# Substitutions at a Charged and Greasy Face of an Archaeal Phosphatase

The target was a serine/threonine-protein phosphatase from Candidatus Aenigmatarchaeota archaeon, an enzyme of the class that removes phosphate groups from proteins. The site posed a mixed chemical problem. Its Phe139 and Ile140 offered greasy surface, yet Glu137, Glu138 and Arg141 placed charges of both signs beside them. Nearby loops added Leu131 and polar backbone, and a set of aspartates, including Asp35 and Asp160, lay at the edge. A binder therefore had to cover hydrophobic surface without leaving charges unanswered.

The structures and all judgments of binding given here were computed, not measured at the bench.

Target sequence: MRVLCFGKSVQGRDHLENEDGFLIDEKLRLFAVADGVSEPKGGKEASQKVLKYLKESFEGDLKKAFEEANKKFVKEKEKNFFEGYCTLSAVHIKEKFLEACNVGDSPIFLFRDKEIESLGFIDKMLGTSVLTQAMGEEFIRVHETKKELKAGDWVLIATDGITDVLSEKEILKIIENFEDVKKVCEKIIEEAEKKISFYNDDKTLIVIKVSE

The starting minibinder, a chain of 71 residues, served as the first current lead.

Starting binder sequence: GKLLSKIIDIIIDILIDIAIALLYALERKKEENGGEMSEEDKEITDILMTILIALRTLKWAMGGDRKKLQR

Backbone model:
């Protein structure tokens, strides 16, 4: 199966710096976003380090890579007295199979046949902005979902700066109106940027299109 | 009150530290056994993880600044 991808990250207007990060490794077919926690401080460094450790730890098993990346990050936090945390959401594609893993509240979506399916599990206390888990905690429970891909599928990995202001229906409409991964990614971010919200967060998105 | 809230926060910290220490002990036991974990140890690990996640979530919710975990 062919995989086309595009990723983009923009700083939120209410942030002093962009604390999101993303990783695209087309050779490994490994795609990830990380959302740095703004308090305690150090979210930008957390997102950058966790993405680096994920790539370094990846040996074909995404869940194990999450666990090893977190062990490395925790060890560094202890050594350097670093307080930062972040979310991590990733997919790995091998042949026609997708592995999706997440810790935190950065959603992963599969778009197929004009429907969006959320993959993974959102680690956020219902009705609040409180994360129930984050990368950087000594022990984490990694959520894992496995899917068989079909030609025509879209996979989206987003930080909550997008999904807090755009509905799944609005995202679906954009995907249906644009067939290019770059145009879809840029249009989704553009529409999210137009929204008036109480909190204008960093916005990060990876768009993946599967074809024969 | 503030005093009761501070006492609860300290108790939660102690419980978190205990759960983490027990999880590290189980990890060391697994390493000593060549990476294998008994079904009983797997069940205990899962219970401890559930407790730890609940305690950490409660501590973050009690931190007085819900923005800390908004990303």
């Amino acid at each position: 199966m062919r995989v086309l991808c595009f990723g983009k990250s923009v700083q939120g207007r209410d942030h002093l710096e962009n604390e999101d990060g993303f990783l695209i490794d087309e050779k490994l077919r490994l795609f990830a976003v990380a959302d740095g926690v703004s308090e305690p401080k150090g979210g930008k460094e957390a997102s950058q380090k966790v993405l680096k450790y994920l790539k370094e730890s990846f040996e074909g098993d995404l869940k194990k890579a999450f666990e090893e990346a977190n062990k490395k990050f925790v060890k560094e936090k202890e050594k350097n007295f670093f307080e930062g945390y972040c979310t991590l959401s990733a997919v790995h594609i091998k042949e026609k199979f997708l592995e999706a893993c997440n810790v935190g509240d950065s959603p992963i979506f599969l778009f197929r046949d004009k429907e969006i399916e959320s993959l993974g599990f959102i680690d956020k206390m219902l009705g609040t902005s409180v994360l129930t888990q984050a990368m950087g905690e000594e022990f984490i429970r990694v959520h894992e979902t496995k899917k068989e891909l079909k030609a025509g599928d879209w996979v989206l990995i987003a930080t909550d700066g997008i999904t807090d202001v755009l509905s799944e229906k609005e995202i679906l409409k954009i995907i249906e109106n644009f067939e290019d991964v770059k145009k879809v990614c840029e249009k989704i971010i553009e529409e999210a940027e137009k929204k008036i919200s109480f909190y204008n967060d960093d916005k990060t998105l990876i768009v993946i299109k599967v074809s024969e | 009150g503030k005093l009761l809230s501070k006492i609860i926060d300290i108790i939660i910290d102690i419980l978190i530290d205990i759960a983490i220490a027990l999880l590290y002990a189980l990890e060391r036991k697994k390493e000593e056994n060549g990476g294998e974990m008994s079904e009983e140890d797997k069940e205990i690990t899962d219970i401890l993880m559930t407790i730890l996640i609940a305690l950490r979530t409660l501590k973050w919710a009690m931190g007085g600044d819900r923005k800390k975990l908004q990303r």

Its helix 1 placed Ile20, Leu23 and Tyr24 near the target's Glu138 and Phe139. Helix 2 supplied most of the remaining contacts, and the C-terminal loop reached the target's Asp35 through Arg71.

## 1. Candidate I53L, L69Y, Q70H

In helix 2, Ile53 packed on the target's Gln133 and Arg141. In the C-terminal loop, Leu69 and Gln70 made only slight contacts, chiefly around the target's Ser38, Glu39 and Leu131. For the binder carrying all three substitutions, the association with the target was predicted to be disfavored relative to the current lead, which was retained. Leu53 kept its predecessor's contacts, Tyr69 packed on Tyr85 and Leu131 and hydrogen-bonded to Glu137, and His70 bonded through its backbone to Ser38 and Glu39. These added contacts do not explain the loss.

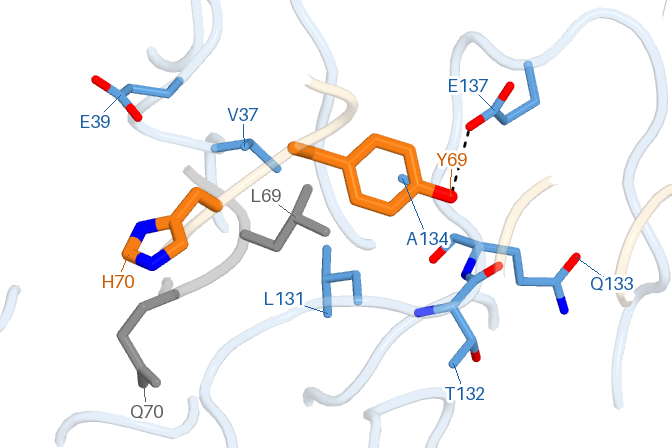
Close-up of L69Y and Q70H, with old side chains in gray, new ones in orange and target residues, including Leu131 and Glu137, in blue. Here and below, any dashes link polar atoms that lie close in one sampled model; the discussion ignores those that don't recur across predictions.

## 2. Candidate D65N

Asp65, in the loop after helix 2, only grazed the target's Glu39. Once D65N was made, the interaction with the target was predicted to be preserved as in the current lead, which stayed unchanged. Asn65 had no steady target contact. Removing a negative charge near Glu39 might have been expected to help, but the side chain probably sat too far out to matter.

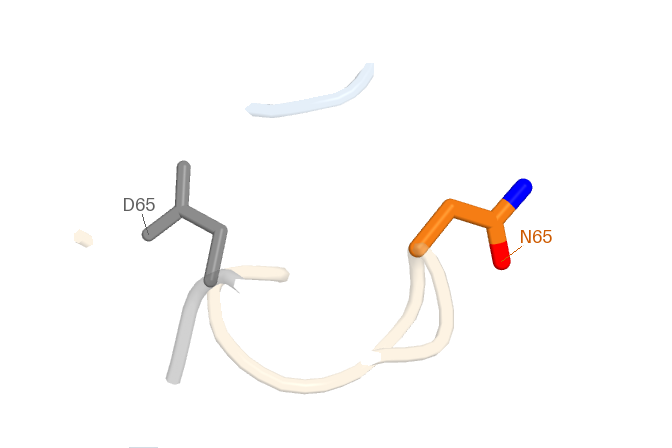
Close-up of D65N, with the old binder laid onto the new pose and no target residue near enough to be drawn.

## 3. Candidate Y24M, M49D

Tyr24 packed on the target's Phe139 from helix 1, while Met49 in helix 2 covered Phe139, Ile140 and Arg141. Y24M and M49D, when placed together in the current lead, were predicted to shift binding to the target unfavorably, and neither was kept. No reliable placement was obtained, so new contacts could not be read. A likely contributor was the exchange of greasy Met49 for a charged residue beside Phe139 and Ile140.

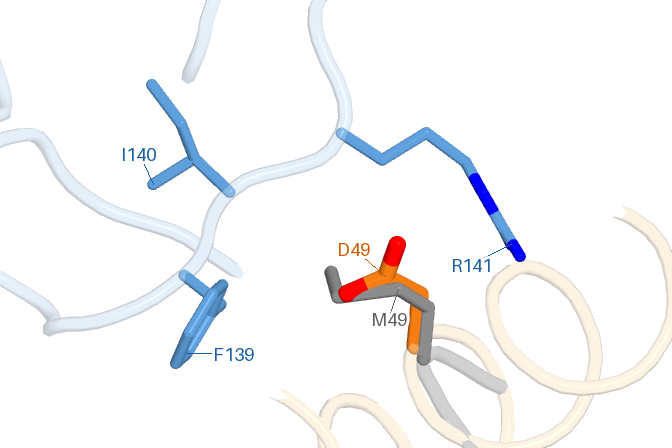
Close-up of M49D, with the variant laid onto the earlier design's pose beside the target's Phe139, Ile140 and Arg141.

## 4. Candidate T50W, K68N

Thr50 in helix 2 hydrogen-bonded to the target's Arg141, and Lys68 in the C-terminal loop lightly touched Glu39. With T50W and K68N, the binder was expected to bind much less tightly, and the current lead stood. The variant's pose was too uncertain to interpret. Tryptophan is far bulkier than threonine and may not have fitted, while K68N also gave up a positive charge; the two effects could not be separated.

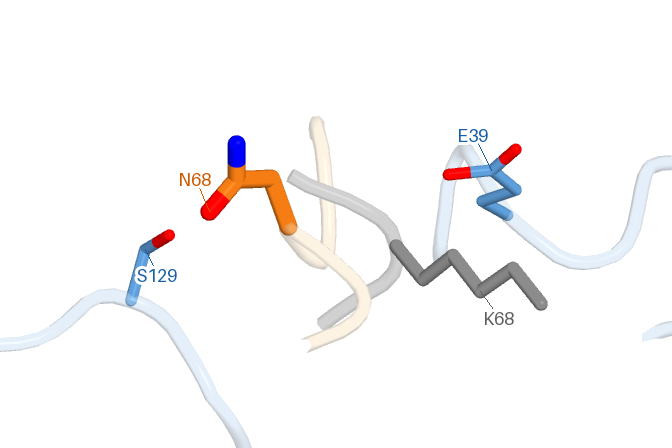
Close-up of K68N near the target's Glu39 and Ser129.

## 5. Candidate R56L

Arg56, in the middle of helix 2, formed a salt bridge with the target's Glu137, and its side chain hydrogen-bonded to the backbone of Phe139. Of the two, the current lead and the R56L variant, the better binder of the target was predicted to be the current lead, by a wide margin. The variant had no dependable pose. Leucine can neither pair with a glutamate nor hydrogen-bond, which probably left Glu137 facing a greasy side chain.

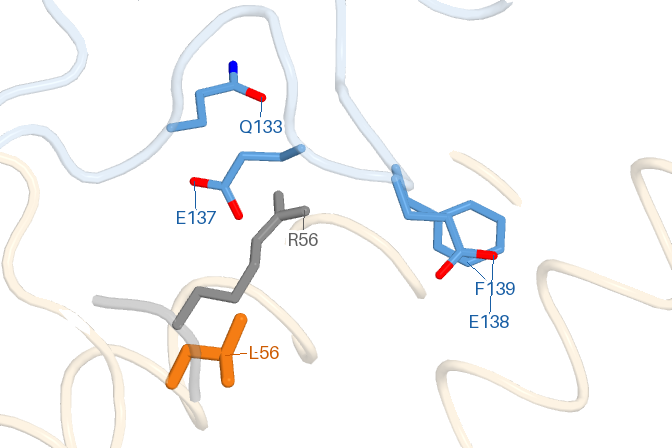
Close-up of R56L among the target's Gln133, Glu137, Glu138 and Phe139.

## 6. Candidate M49Q, W60Q, D65N

Met49 covered the target's Phe139, Ile140 and Arg141; Trp60, near the end of helix 2, packed on Leu131; Asp65 grazed Glu39. For the binder carrying these three substitutions, the association with the target was predicted to be strongly disfavored relative to the current lead, which was kept. Its contacts could not be modelled with confidence. D65N alone had been neutral, so suspicion fell on the other two, which both replaced greasy surface with an uncharged polar group.

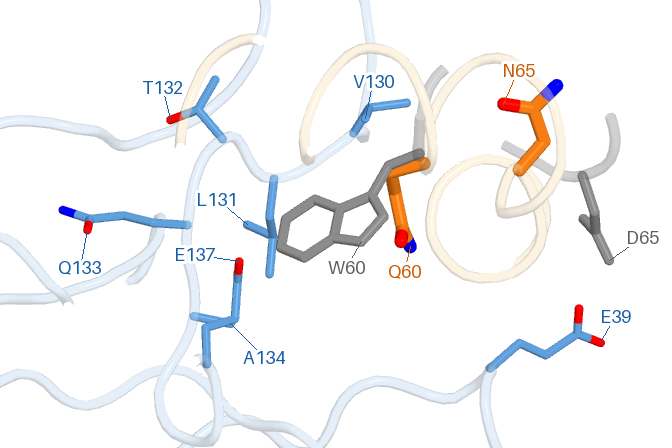
Close-up of W60Q and D65N, with target residues including Glu39, Leu131 and Glu137.

## 7. Candidate D46Q, R56M

Asp46, near the start of helix 2, made a salt bridge and a backbone hydrogen bond to the target's Arg141. Arg56 paired with Glu137. Once D46Q and R56M were made, the interaction with the target was predicted to be severely undermined, and the current lead was unchanged. No trustworthy pose emerged. The pair removed a charge partner from both Arg141 and Glu137, a plausible cause, although the shares of each remained unknown.

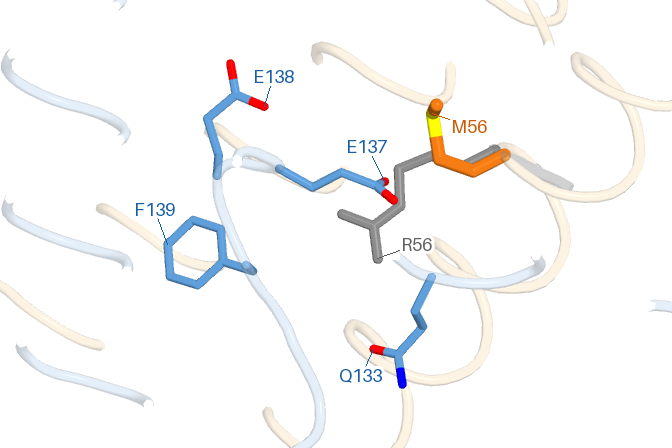
Close-up of R56M, with the variant laid onto the earlier design's pose near the target's Glu137 and Phe139.

## 8. Candidate M49N, I53F, A61V

Met49 packed on the target's Phe139, Ile140 and Arg141, Ile53 on Gln133 and Arg141, and Ala61 lightly touched Val130. M49N, I53F and A61V, when placed in the current lead, were predicted to shift binding to the target very unfavorably, so none was carried forward. The new contacts could not be resolved. Asparagine is small and polar where methionine had covered greasy surface, and phenylalanine and valine are bulkier than the residues they replaced; any of these changes may have contributed.

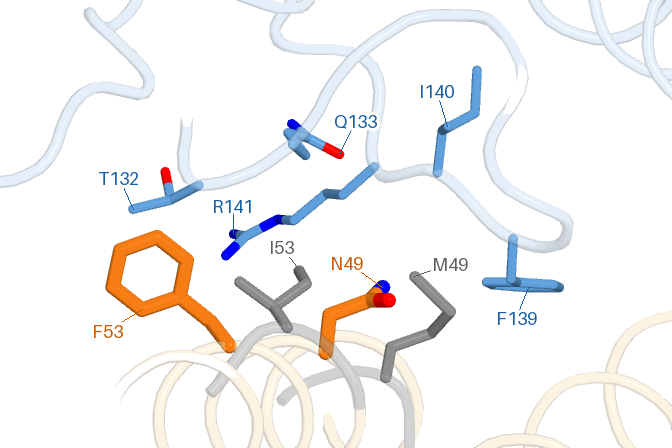
Close-up of I53F and M49N, with target residues including Gln133, Phe139 and Arg141.

## 9. Candidate W60R

Trp60 packed on the target's Leu131. With W60R, the binder was expected to bind more tightly, and this variant became the current lead. Arg60 packed on Val130, formed a salt bridge with Glu137 and hydrogen-bonded through its side chain to the backbone of Thr132. Elsewhere, the binder's Tyr24 gained a hydrogen bond to Glu138. The positive charge probably suited this acidic neighborhood, an advantage that the uncharged glutamine of W60Q would have lacked.

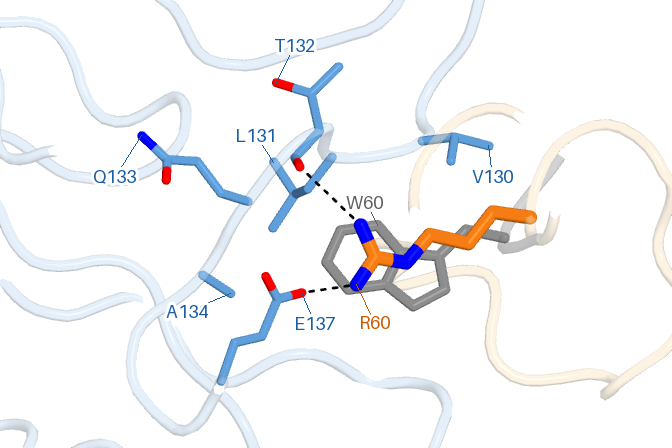
Close-up of W60R, with target residues including Val130, Thr132 and Glu137.

## 10. Candidate L58I, M62R

Leu58 and Met62, both in helix 2, had no steady contact with the target. Of the two, the current lead and the L58I, M62R variant, the better binder of the target was predicted to be neither, and the lead was retained. The new residues also stayed clear of the target, which fits the flat result, although the backbone hydrogen bond from the binder's Gln70 to Ser38 was lost.

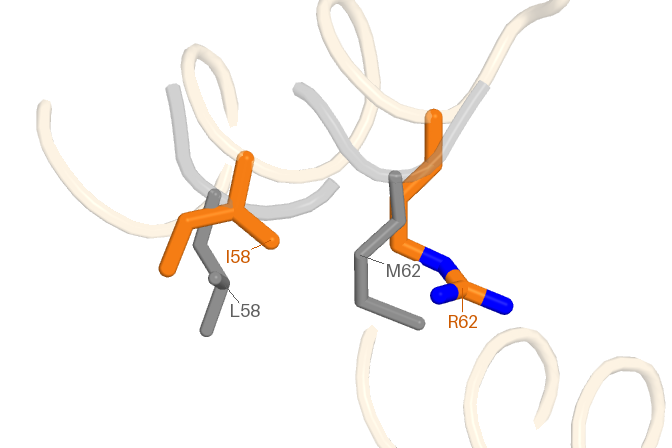
Close-up of L58I and M62R, with no target residue near enough to be drawn.

## 11. Candidate L23M, L52F, R71A

Leu23 in helix 1 packed on the target's Phe139, Leu52 in helix 2 brushed Glu138 and Phe139, and Arg71 at the C-terminus now formed salt bridges with Asp105 and Asp160. For the binder carrying the three substitutions, the association with the target was predicted to be strongly disfavored relative to the current lead, which remained in place. Met23 and Phe52 both packed on Phe139, but Ala71 kept only a backbone bond to Ser129 and packing on Leu131. Loss of the arginine's charge beside the aspartates was a likely contributor, though not an isolated one.

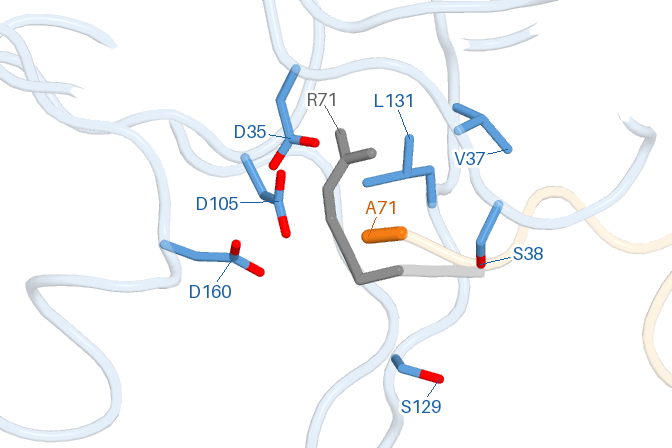
Close-up of R71A, with target residues including Asp35, Asp105, Ser129 and Asp160.

## 12. Candidate Y24R, L69Q

Tyr24 packed on the target's Glu138 and Phe139 and hydrogen-bonded to Glu138. Leu69 packed on Val37, Tyr85 and Leu131 and shared a backbone bond with Leu131. Once Y24R and L69Q were made, the interaction with the target was predicted to be strengthened, and both were carried forward. Arg24 formed a salt bridge with Glu138 while still covering Phe139; Gln69 lost steady contact. The pose shifted, and the binder's Arg60 gained a salt bridge with Glu39. Charge pairing at Glu138 may have helped, but the pair was never separated.

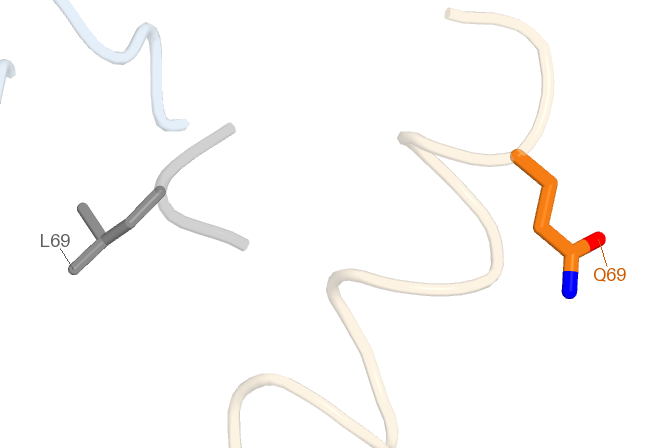
Close-up of L69Q, with the old binder laid onto the new pose and no target residue near enough to be drawn.

## 13. Candidate I20K, G64Q

Ile20 in helix 1 brushed the target's Glu138 and Phe139, while Gly64, in the loop after helix 2, had no steady contact. I20K and G64Q, when placed in the current lead, were predicted to leave binding to the target where it was, and the lead did not change. Lys20 packed on Glu138 and Phe139, and Gln64 only skimmed Ser129 and Val130. Lysine's long chain could cover Phe139, but the extra contact brought no predicted gain.

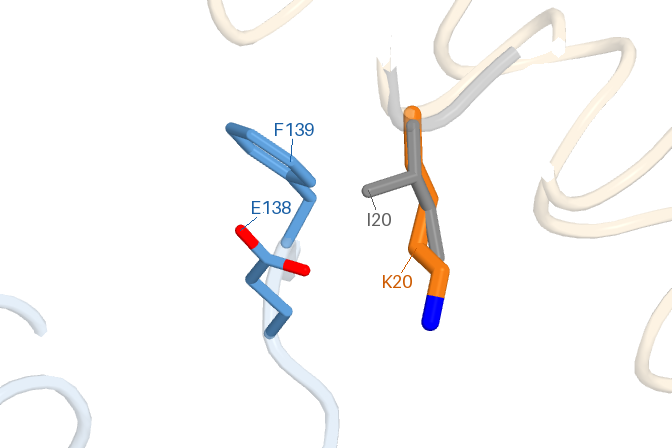
Close-up of I20K beside the target's Glu138 and Phe139.

## 14. Candidate D13E, I20K, T50D

Asp13 in helix 1 made no steady contact, Ile20 brushed the target's Glu138 and Phe139, and Thr50 hydrogen-bonded to Arg141. With these substitutions, the binder was expected to bind just as tightly, and the current lead was kept. Asp50 formed a salt bridge with Arg141 and Lys20 packed on Phe139, but the binder's Arg56 lost its hydrogen bond to the backbone of Glu138. That loss may have offset the new charge pair.

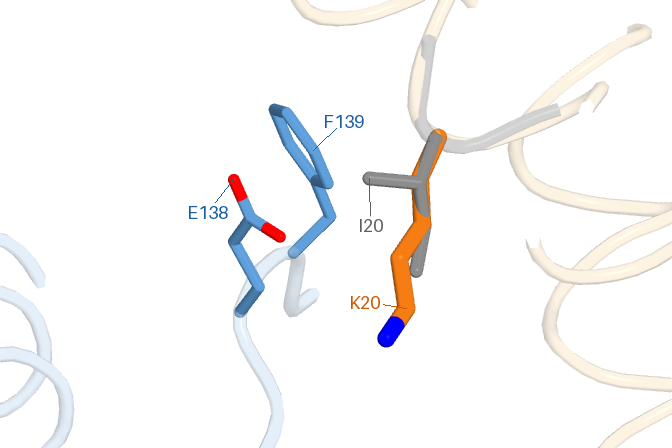
Close-up of I20K in the D13E, I20K, T50D candidate, beside the target's Glu138 and Phe139.

## 15. Candidate I20K, T50D, G64Q

The starting contacts were those already described: Ile20 slight, Thr50 bonded to the target's Arg141, and Gly64 free. Of the two, the current lead and this variant, the better binder of the target was predicted to be neither, so the lead stood. Lys20 paired with Glu138, Asp50 with Arg141, and Gln64 hydrogen-bonded to Ser129. However, the binder's Asp46 lost its salt bridge with Arg141, so one acid may simply have replaced another as partner.

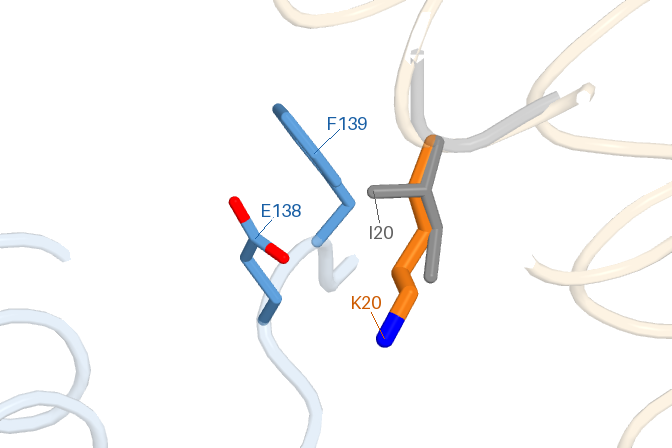
Close-up of I20K in the I20K, T50D, G64Q candidate, beside the target's Glu138 and Phe139.

## 16. Candidate I20K, T50D, R56Q

Ile20 and Thr50 were as before, and Arg56 formed a salt bridge with the target's Glu137 and hydrogen-bonded to the backbone of Glu138 and Phe139. For the binder carrying all three substitutions, the association with the target was predicted to be favored over the current lead, and the trio was carried forward. Lys20 packed on Phe139, Asp50 paired with Arg141, and Gln56 barely met Glu137. The binder's Lys68 gained a backbone hydrogen bond to Ser129. With Arg60 available to pair with Glu137, Arg56 had perhaps become dispensable, although R56Q was not tested alone.

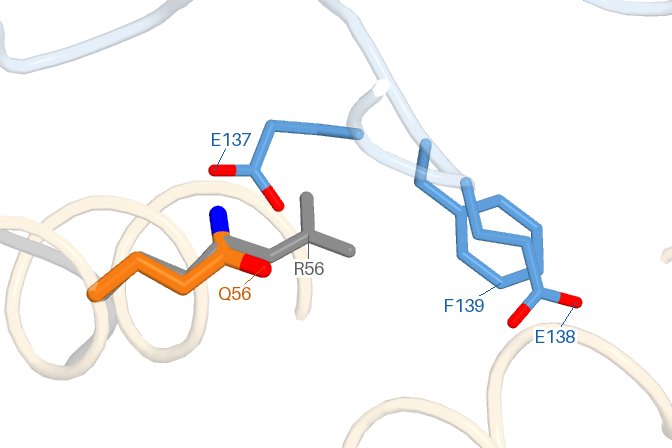
Close-up of R56Q near the target's Glu137, Glu138 and Phe139.

## 17. Candidate E31D, G64Q, K67A

Glu31 in helix 1, and Gly64 and Lys67 in the loop after helix 2, made no steady contact with the target. Once the three substitutions were made, the interaction with the target was predicted to be preserved as in the current lead, which was retained. Gln64 hydrogen-bonded to Ser129, but the pose shifted and the binder's Lys68 lost its backbone bond to Ser129 and its packing on Tyr199. The gain and losses may have balanced.

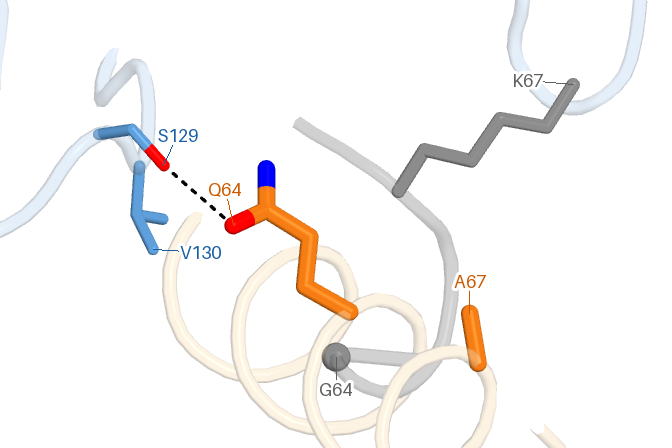
Close-up of K67A and G64Q, with the old binder laid onto the new pose near the target's Ser129 and Val130.

## 18. Candidate K42E, G64Q

Lys42, near the start of helix 2, and Gly64 had no steady target contact. K42E and G64Q, when placed in the current lead, were predicted to leave binding to the target where it was, and neither was adopted. Glu42 remained clear of the target, Gln64 skimmed Ser129 and Val130, and Lys68 again lost its contacts with Ser129 and Tyr199. Changes this peripheral probably had little to act on.

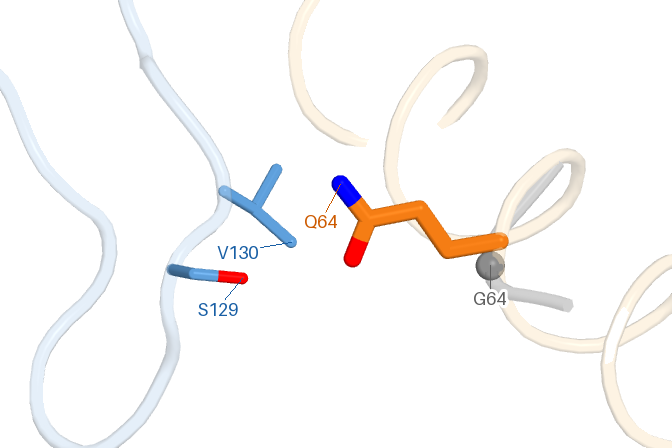
Close-up of G64Q near the target's Ser129 and Val130.

## The resulting design

The overall best was the I20K, T50D, R56Q candidate, which also carried W60R, Y24R and L69Q. It was predicted to bind far better than the starting design, with a confidently modelled interface.

Final binder sequence: GKLLSKIIDIIIDILIDIAKALLRALERKKEENGGEMSEEDKEITDILMDILIALQTLKRAMGGDRKKQQR

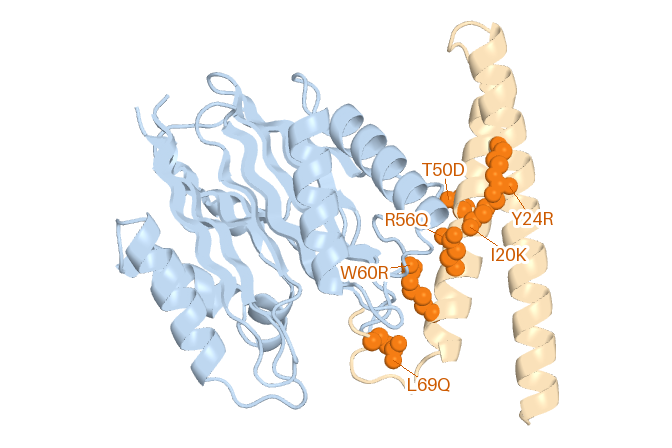
The whole final complex, with the target in pale blue, the binder in pale orange and the side chains that differ from the start as orange spheres.

## What this target wants from a binder

The predictions favored a greasy core ringed by matched charges. Leu23, Met49, Leu52 and Ile53 of the binder covered the target's Phe139 and its surroundings. Position 49 appeared to need a greasy side chain, since every set that put a polar or acidic residue there lost, though always alongside other changes. Both substitutions tried at position 53 also sat in losing sets, so keeping isoleucine is the cautious choice.

Around that core, the predictions favored basic side chains facing the target's acids. The clearest case was arginine at position 60, tested alone, which met Glu137 and later Glu39. Arginine at 24, facing Glu138, belonged to a successful pair. Lys68 and Arg71 reached the aspartates at the edge of the site in the final model, and the sets that removed either one fared far worse. Opposite the target's Arg141, acids at positions 46 and 50 were the matching choice, although aspartate at 50 brought no gain in two of its three sets.

Position 56 depended on context. Leucine there was strongly disfavored while Trp60 was still present, whereas glutamine was accepted once Arg60 was in place. The predictions therefore advise against greasy replacements opposite Glu137, bulky tryptophan at position 50, and effort spent on positions such as 58, 62 and 64, where changes left predicted binding level.